# Nanobody variants against a Williamsia thioesterase

The target is a thioesterase from Williamsia.

Target sequence: MTGMSDHVVTVSLQLRWGDMDVNNHINNVAIARLFEESRVRAGMALLIASGAPPSEDGALIDGGLVVVRQEIEYLASIPYSGDDITSRVWLSRVGTSSFDFGCVLTDPAGAPFAQAETTLVCVDPAGRPVGLGEGVAAAMRDRVEAPVALRSRRP

Starting nanobody, numbered sequentially along the chain: QLQLQESGPGLVKPSETLSLTCTVSGGSSSAEMYFWGWIRQPPGKGLEWIGHIDNSLITEYNPSLENRVTISVDTSKNQFSLKLSSVTAADTAVYYCARSIYSGGIYRPFAVRGQGTLVTVSS

Co-folded model of the target and the binder:
Amino acid sequence: MTGMSDHVVTVSLQLRWGDMDVNNHINNVAIARLFEESRVRAGMALLIASGAPPSEDGALIDGGLVVVRQEIEYLASIPYSGDDITSRVWLSRVGTSSFDFGCVLTDPAGAPFAQAETTLVCVDPAGRPVGLGEGVAAAMRDRVEAPVALRSRRP
Amino acid sequence: QLQLQESGPGLVKPSETLSLTCTVSGGSSSAEMYFWGWIRQPPGKGLEWIGHIDNSLITEYNPSLENRVTISVDTSKNQFSLKLSSVTAADTAVYYCARSIYSGGIYRPFAVRGQGTLVTVSS
């Protein structure tokens, strides 16, 4: 049985020479782009491969998905080495018209570089929020895993 | 205008391989990422995602089908294809090819679809 591996999608990400800073590490803006690439590649598999019926009234088939919030923590510098890094992506929360992805970037052995929680909203063609669809949302909730443990803000 | 058109046999025998091609014509795009995919609609049921391949040749498949499905691209012919092995009557459906896009912060699954082609699995 491979049910837990179905809840977390692993994506291999190529690093780009042009994204280095003067210290030969991938710059922080490029790390945000790596999270974006992770969500786009993994999101189709997580959202649609969950076995949910096609949305009749939701945005997943006929509309769009828009990022409305992202929290990123940078845990270690990413050196440029020519080797791919790994991203793990999963659903961490499912609402009526919104959901969250948890994501962690690691080296091939699993040591973390950065982590993020990102909220997306389903929108219609006019850009207005719409529901995910009853069947889609229910199937997504069955695959939810714990969110990334982000630091609490300090006063 | 971007157009997608499915082609392939409309009748496939049980246990054989269903093979479809999608020909991409027209249009140019400035989208950040593209996904070339297949969906199907069995009679009387909703749409089911089969899988997709992106411009980096990375594939993702519906887990219920992944052991039987292969999606590939022939860039020299502007085509991508579906092979679904070991078919049964349950694989009878209208099959659509589609393009999903990510652009401008917006992720649009199945933004452009073909007209669909019926494939019947029958002895």

All structures and outcomes here were computed rather than measured, so they are plausible but untested predictions.

## CDR2 and the far end of CDR3

The first mutant was E60D, at a CDR2 glutamate that only grazed the target's R41. Relative to the starting design, it strengthened the predicted association and became the running best. D60 lay against R41 and formed a salt bridge with it, while framework L47 gained contact with target I61. The charge was unchanged, so the shorter side chain probably placed it better.

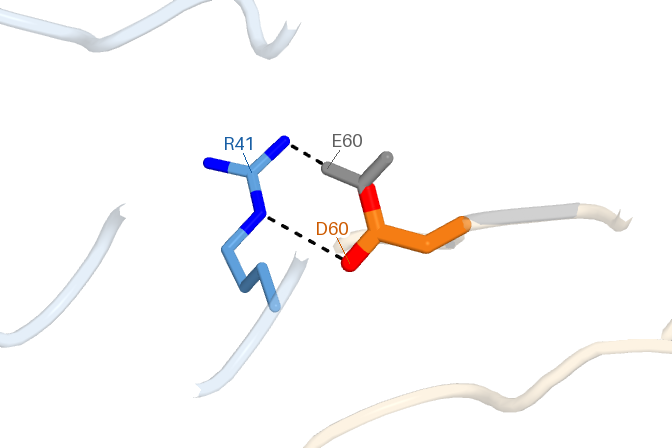
E60D beside target R41, with the old binder laid onto the new pose, the old side chain gray, the new one orange and the target blue. The close-ups each come from a single predicted structure, whose polar contacts are dashed; some don't hold up in repeat predictions, and the text doesn't count them.

P109L replaced a CDR3 proline that rested on target M44. Predicted affinity fell relative to the running best. The leucine reached both M44 and L47 of the target, but the pose shifted and binder W49 and F110 lost M44. Proline's rigid ring may have held the loop in a useful shape.

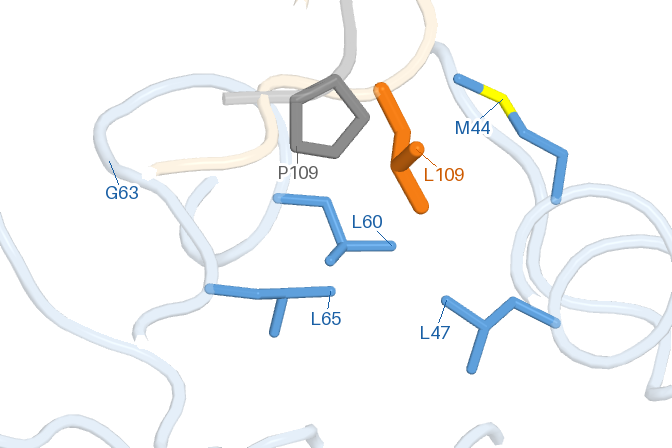
P109L with target M44, L47, L60, G63 and L65.

Next door, R108S replaced an arginine that brushed target G63, G64 and P125. Modelled affinity was reduced. The serine still skimmed both glycines but no longer reached P125, and binder D54 gained a salt bridge to target R41. These changes do not readily explain the loss.

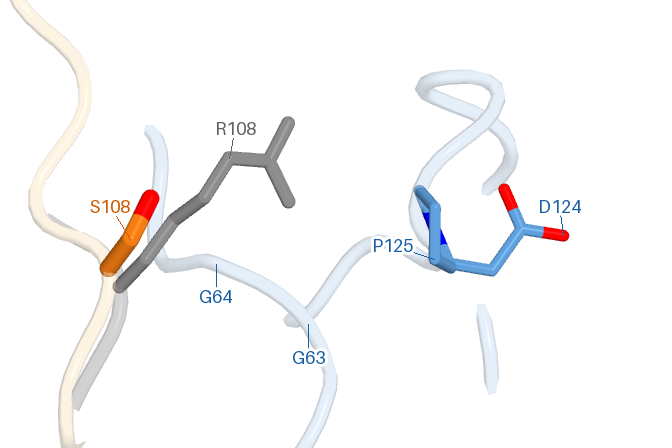
R108S with target G63, G64, D124 and P125.

Y107F and F110M came together in CDR3. Y107 had lain against target V40, M44 and L65, with a backbone hydrogen bond to L65, while F110 had covered target M44, I48 and I61. The double mutant was predicted to perform better than the running best, and both mutations were carried forward. F107 kept the tyrosine's contacts, suggesting that the hydroxyl was dispensable, whereas M110 retained only I61. Binder D54 and I58 also engaged target R41. Neither mutation can be credited alone.

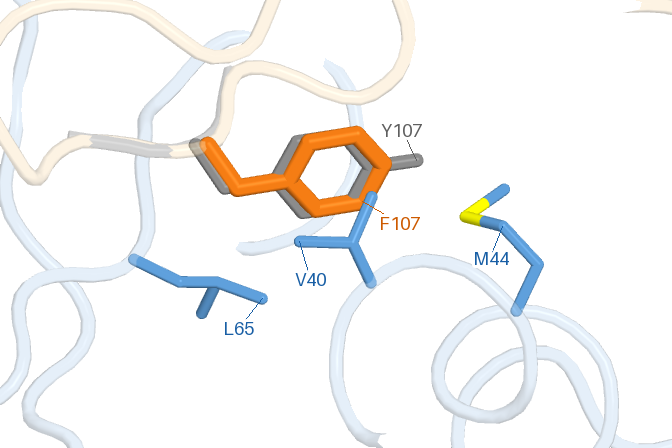
Y107F with target V40, M44 and L65.

## The edge of CDR1 and the contacts with the target's strand

S30I changed a CDR1 serine that had no lasting contact with the target. Benchmarked against the running best, it ranked far lower for predicted binding. The isoleucine found no steady partner either, so the contacts leave this unexplained. A branched, nonpolar side chain might have disturbed the loop itself.

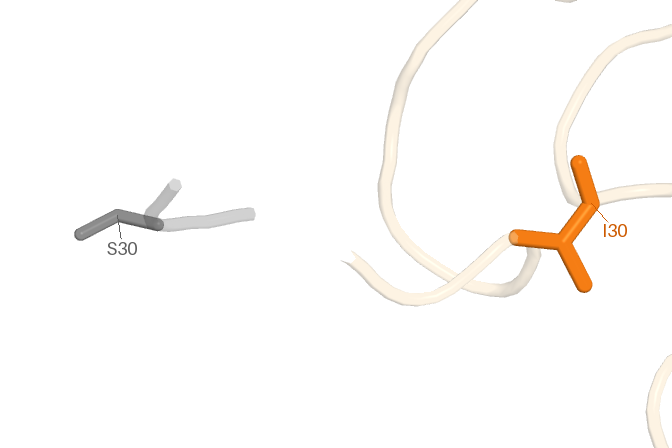
S30I, with the old binder laid onto the new pose and no target residue near enough to draw.

The next mutant combined D60E and F107G. D60 had been salt-bridged to target R41, and F107 had contacted target V40, M44 and L65. The pair greatly weakened the predicted association, and the nanobody could not be placed reliably. Glycine removed the ring and presumably loosened the backbone that bonded to L65, while D60E reversed an earlier gain. Both could have contributed.

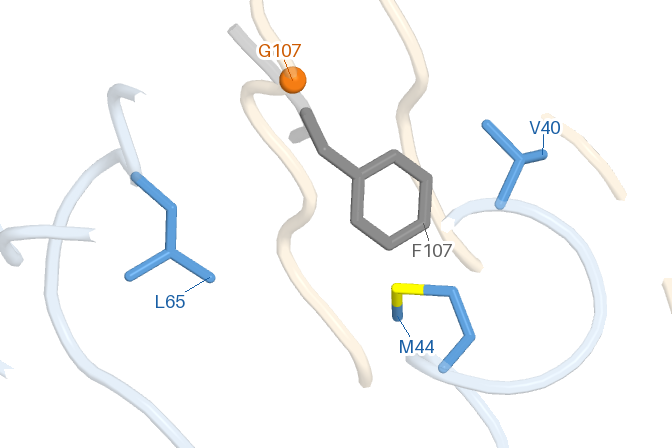
F107G with target V40, M44 and L65.

G105L and F107S changed the same phenylalanine along with a CDR3 glycine that lightly touched target L65, V66 and V67. Computed affinity dropped sharply, and no dependable binding arrangement emerged. A small polar serine is probably a poor substitute for a ring on this nonpolar patch, and leucine may have crowded the loop, but their effects cannot be separated.

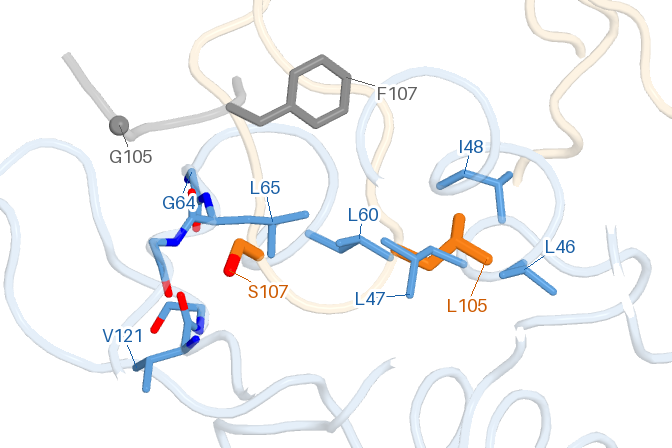
F107S and G105L laid onto the earlier design's pose, with target residues including L47, G64, L65 and V66.

## Facing the helix at target V40, R41 and M44

F35Y added a hydroxyl to a CDR1 phenylalanine that sat on target V40. Predicted affinity was essentially unchanged, and the mutation was not kept. The tyrosine touched both V40 and R41 of the target, but binder D54 and I58 lost their hold on R41. The gain and losses may have cancelled out.

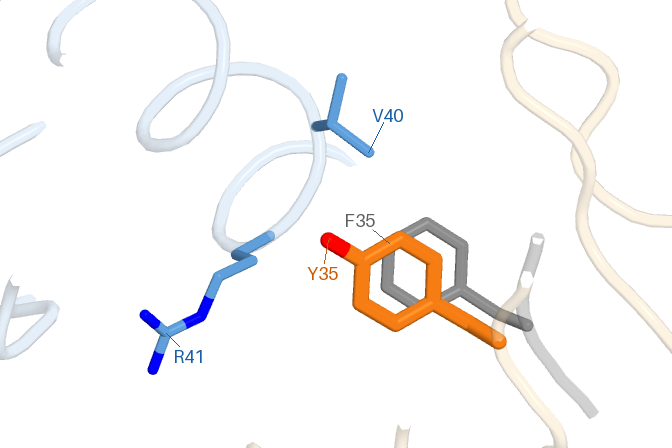
F35Y with target V40 and R41.

F35L swapped that same ring on target V40 for a smaller aliphatic side chain. This form was predicted to outperform the running best and took its place. L35 kept the V40 contact as the pose shifted. Binder M33 and H52 gained target R41, and binder F107 gained target G43, although some framework contacts disappeared. Less bulk here may have let the loops settle better against the helix.

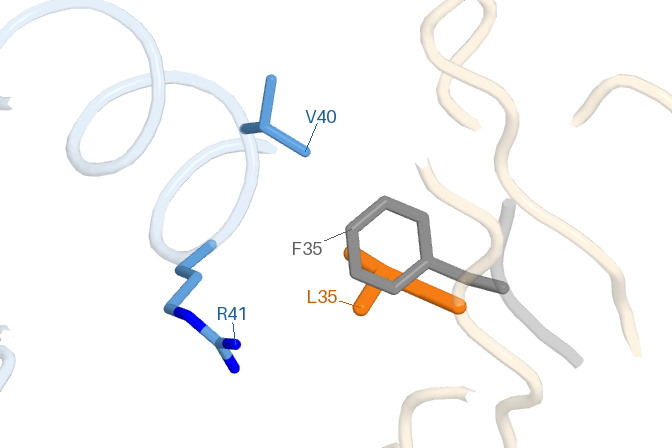
F35L with target V40 and R41.

S100D introduced a charge at a CDR3 serine that just reached target M44. Set against the running best, it ranked lower for modelled binding. The aspartate made fuller contact with M44, but a methionine offers little to a carboxylate, so the cost of shedding water probably outweighed the extra packing.

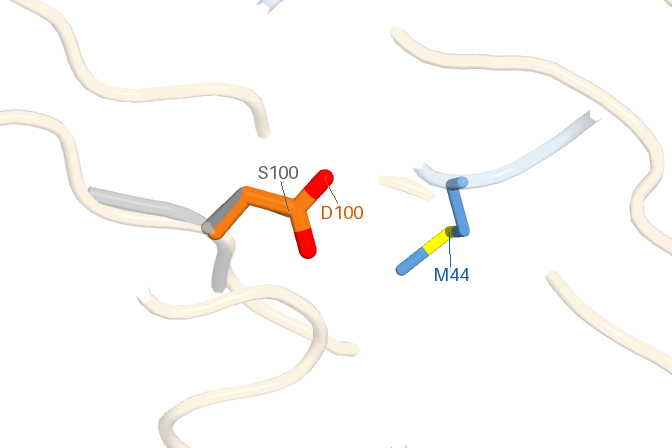
S100D with target M44.

D54T replaced a CDR2 aspartate that formed a salt bridge with target R41. It strengthened the computed association and was carried forward. The threonine only brushed R41. Binder I39 and M110 gained target I48, while binder M33 lost target R41 and binder L35 lost target V40. With the nanobody's D60 already pairing with R41, a second acid may have been worth less than the new nonpolar packing.

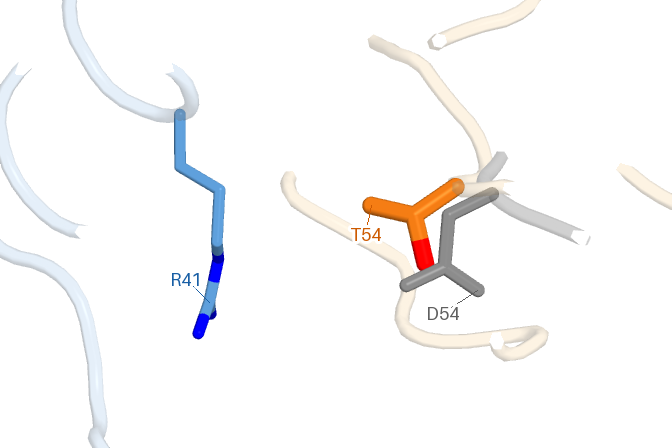
D54T with target R41.

S100D was then made in this new background, where the serine sat directly against target M44. Expected affinity again fell relative to the running best. The aspartate kept the M44 contact, binder L35 regained target V40 and binder R113 reached target G58. The repeated loss supports the idea that a negative charge is poorly accommodated beside this methionine.

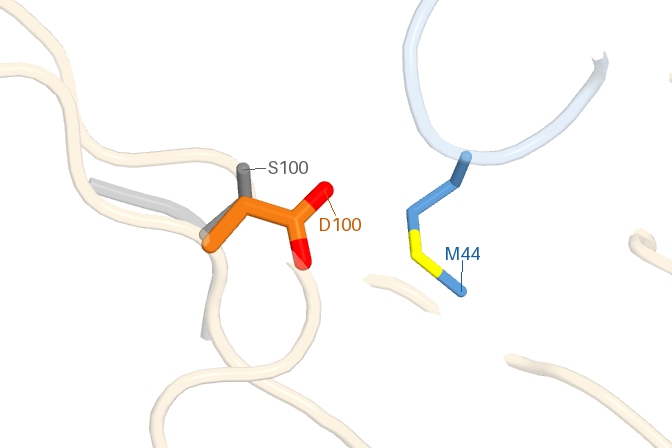
S100D in the T54 background, with target M44.

## CDR3 between target E36 and the strand

Y102N replaced a CDR3 tyrosine that hydrogen-bonded to target E36 and lay across both E36 and V40. Predicted affinity was greatly reduced, and the nanobody's position became uncertain. Asparagine can donate a hydrogen bond too, but it probably lacked the reach and broad surface to serve both target residues.

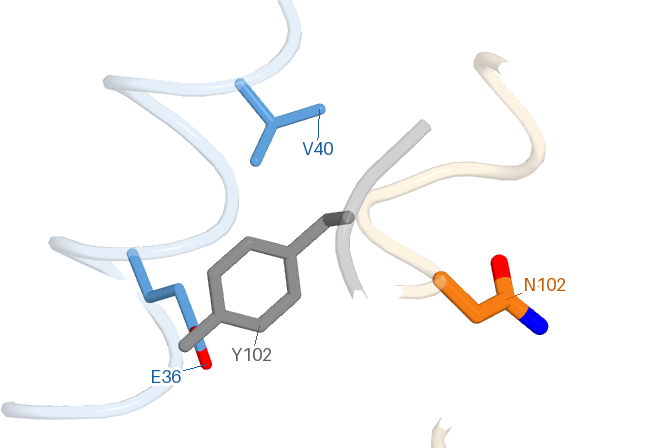
Y102N with target E36 and V40.

G105E put an acidic side chain on the glycine that skirted target L65 and V66. This form was predicted to perform worse than the running best. The glutamate made only glancing contact with those residues and target V67. Binder L35 regained target V40, but binder I39 lost target I48. The loop may depend on glycine's flexibility, and the new charge had no evident partner.

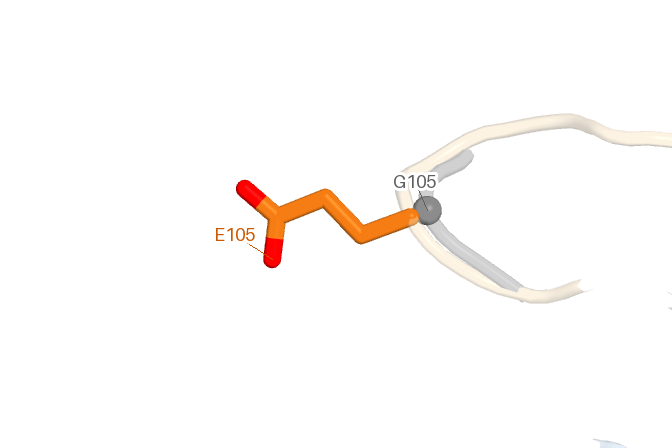
G105E, with no target residue near enough to draw.

M33K and Y102W were made together. M33 in CDR1 had leaned on target V40, and Y102 had engaged target E36 and V40. The mutant ranked far below the running best for predicted binding. Tryptophan preserved the tyrosine's contacts, including the hydrogen bond, and added target V67, while the lysine had no stable partner. Binder F107 lost target V40, and binder P109 lost target L47 and L65. The larger ring may have displaced CDR3, but the loss of methionine could matter as much.

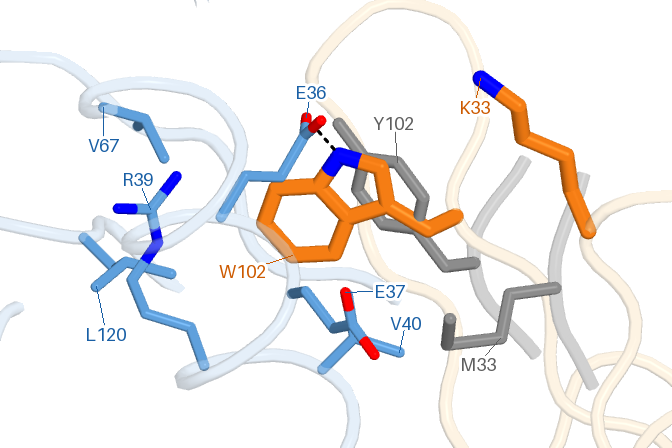
Y102W and M33K with target E36, E37, R39, V40, V67 and L120.

G105V returned to the glycine at the edge of target L65 and V66. It greatly weakened the modelled association. Valine gained a backbone hydrogen bond to target V67, but binder F107 lost target G43, binder P109 lost target L47, and binder E32 came close to the like-charged target E36. Taken with G105E and the double mutant containing G105L, this suggests that the loop has little tolerance for a side chain here.

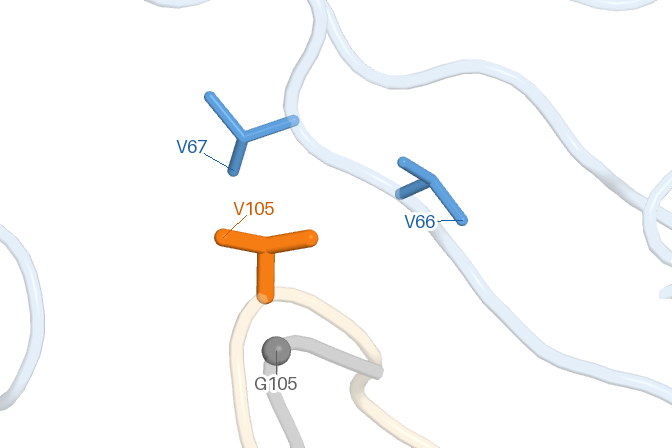
G105V with target V66 and V67.

## The bases of CDR1 and CDR3

W36D replaced a tryptophan at the end of CDR1 that made no persistent target contact. Computed affinity stayed about level, and the running best was retained. The aspartate also stayed clear of the target, with a mix of contacts gained and lost elsewhere. This tryptophan is normally buried in an antibody domain's core, so a neutral binding prediction does not show that the mutant would fold.

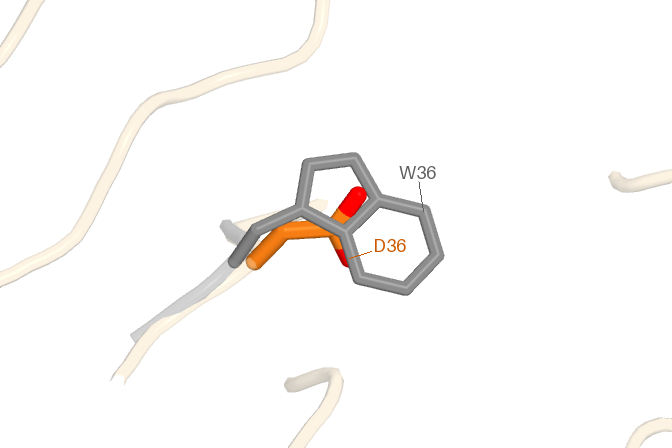
W36D, with no target residue close enough to show.

A111Y enlarged a CDR3 alanine that had no regular partner on the target. Predicted affinity was sharply reduced. The tyrosine contacted target I48, P54 and L60 and made a backbone hydrogen bond to target G58. However, the pose shifted, separating binder W49 from target M44 and binder Y102 from target E36. The new contacts apparently came at the expense of more valuable ones.

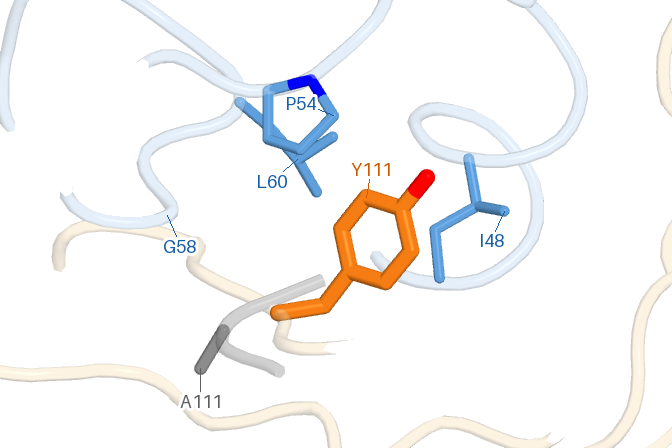
A111Y with target I48, P54, G58 and L60, the old binder laid onto the new pose.

## What this target wants from a binder

The best design overall carried F35L, D54T, E60D, Y107F and F110M. It ranked far above the start for predicted binding, with a confidently modelled interface.

Final sequence: QLQLQESGPGLVKPSETLSLTCTVSGGSSSAEMYLWGWIRQPPGKGLEWIGHITNSLITDYNPSLENRVTISVDTSKNQFSLKLSSVTAADTAVYYCARSIYSGGIFRPMAVRGQGTLVTVSS

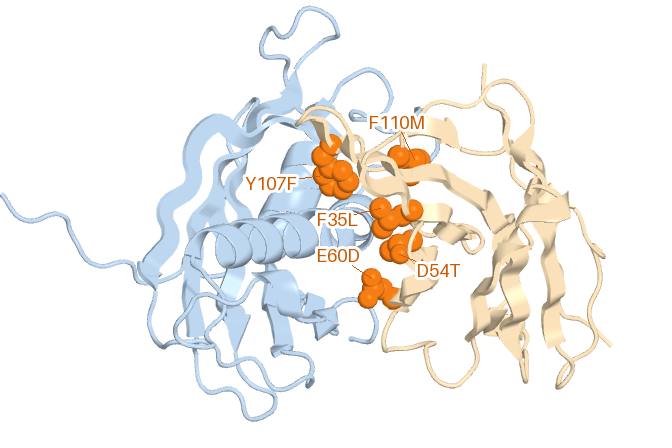
The final complex, with the target pale blue, the binder pale orange and the side chains that differ from the start as orange spheres.

The predictions favor a largely nonpolar surface over the target's V40, M44, L47, I48, I61 and L65. In CDR3, that means an aromatic ring at 107, where phenylalanine suffices and the backbone bonds to target L65, along with proline at 109 and glycine at 105, probably for loop shape. Binder M110 and framework I39 cover target I48, and framework W49 covers target M44 and A45. At binder position 35, leucine is preferred to either aromatic residue tried.

They also favor a few well-placed polar contacts: tyrosine at binder 102 for target E36, and aspartate rather than glutamate at binder 60 for target R41, with threonine instead of a second acid at 54. Binder R113 adds a salt bridge to target D57, though it was never varied.

In the binder, the predictions argue against an acid at 100, bulk at 105 or 111, and small replacements for the rings at 102 and 107. They also favor keeping S30 and R108, despite their having little or no contact with the target. Above all, they favor preserving the fit along the helix and strand over adding contacts that disturb it.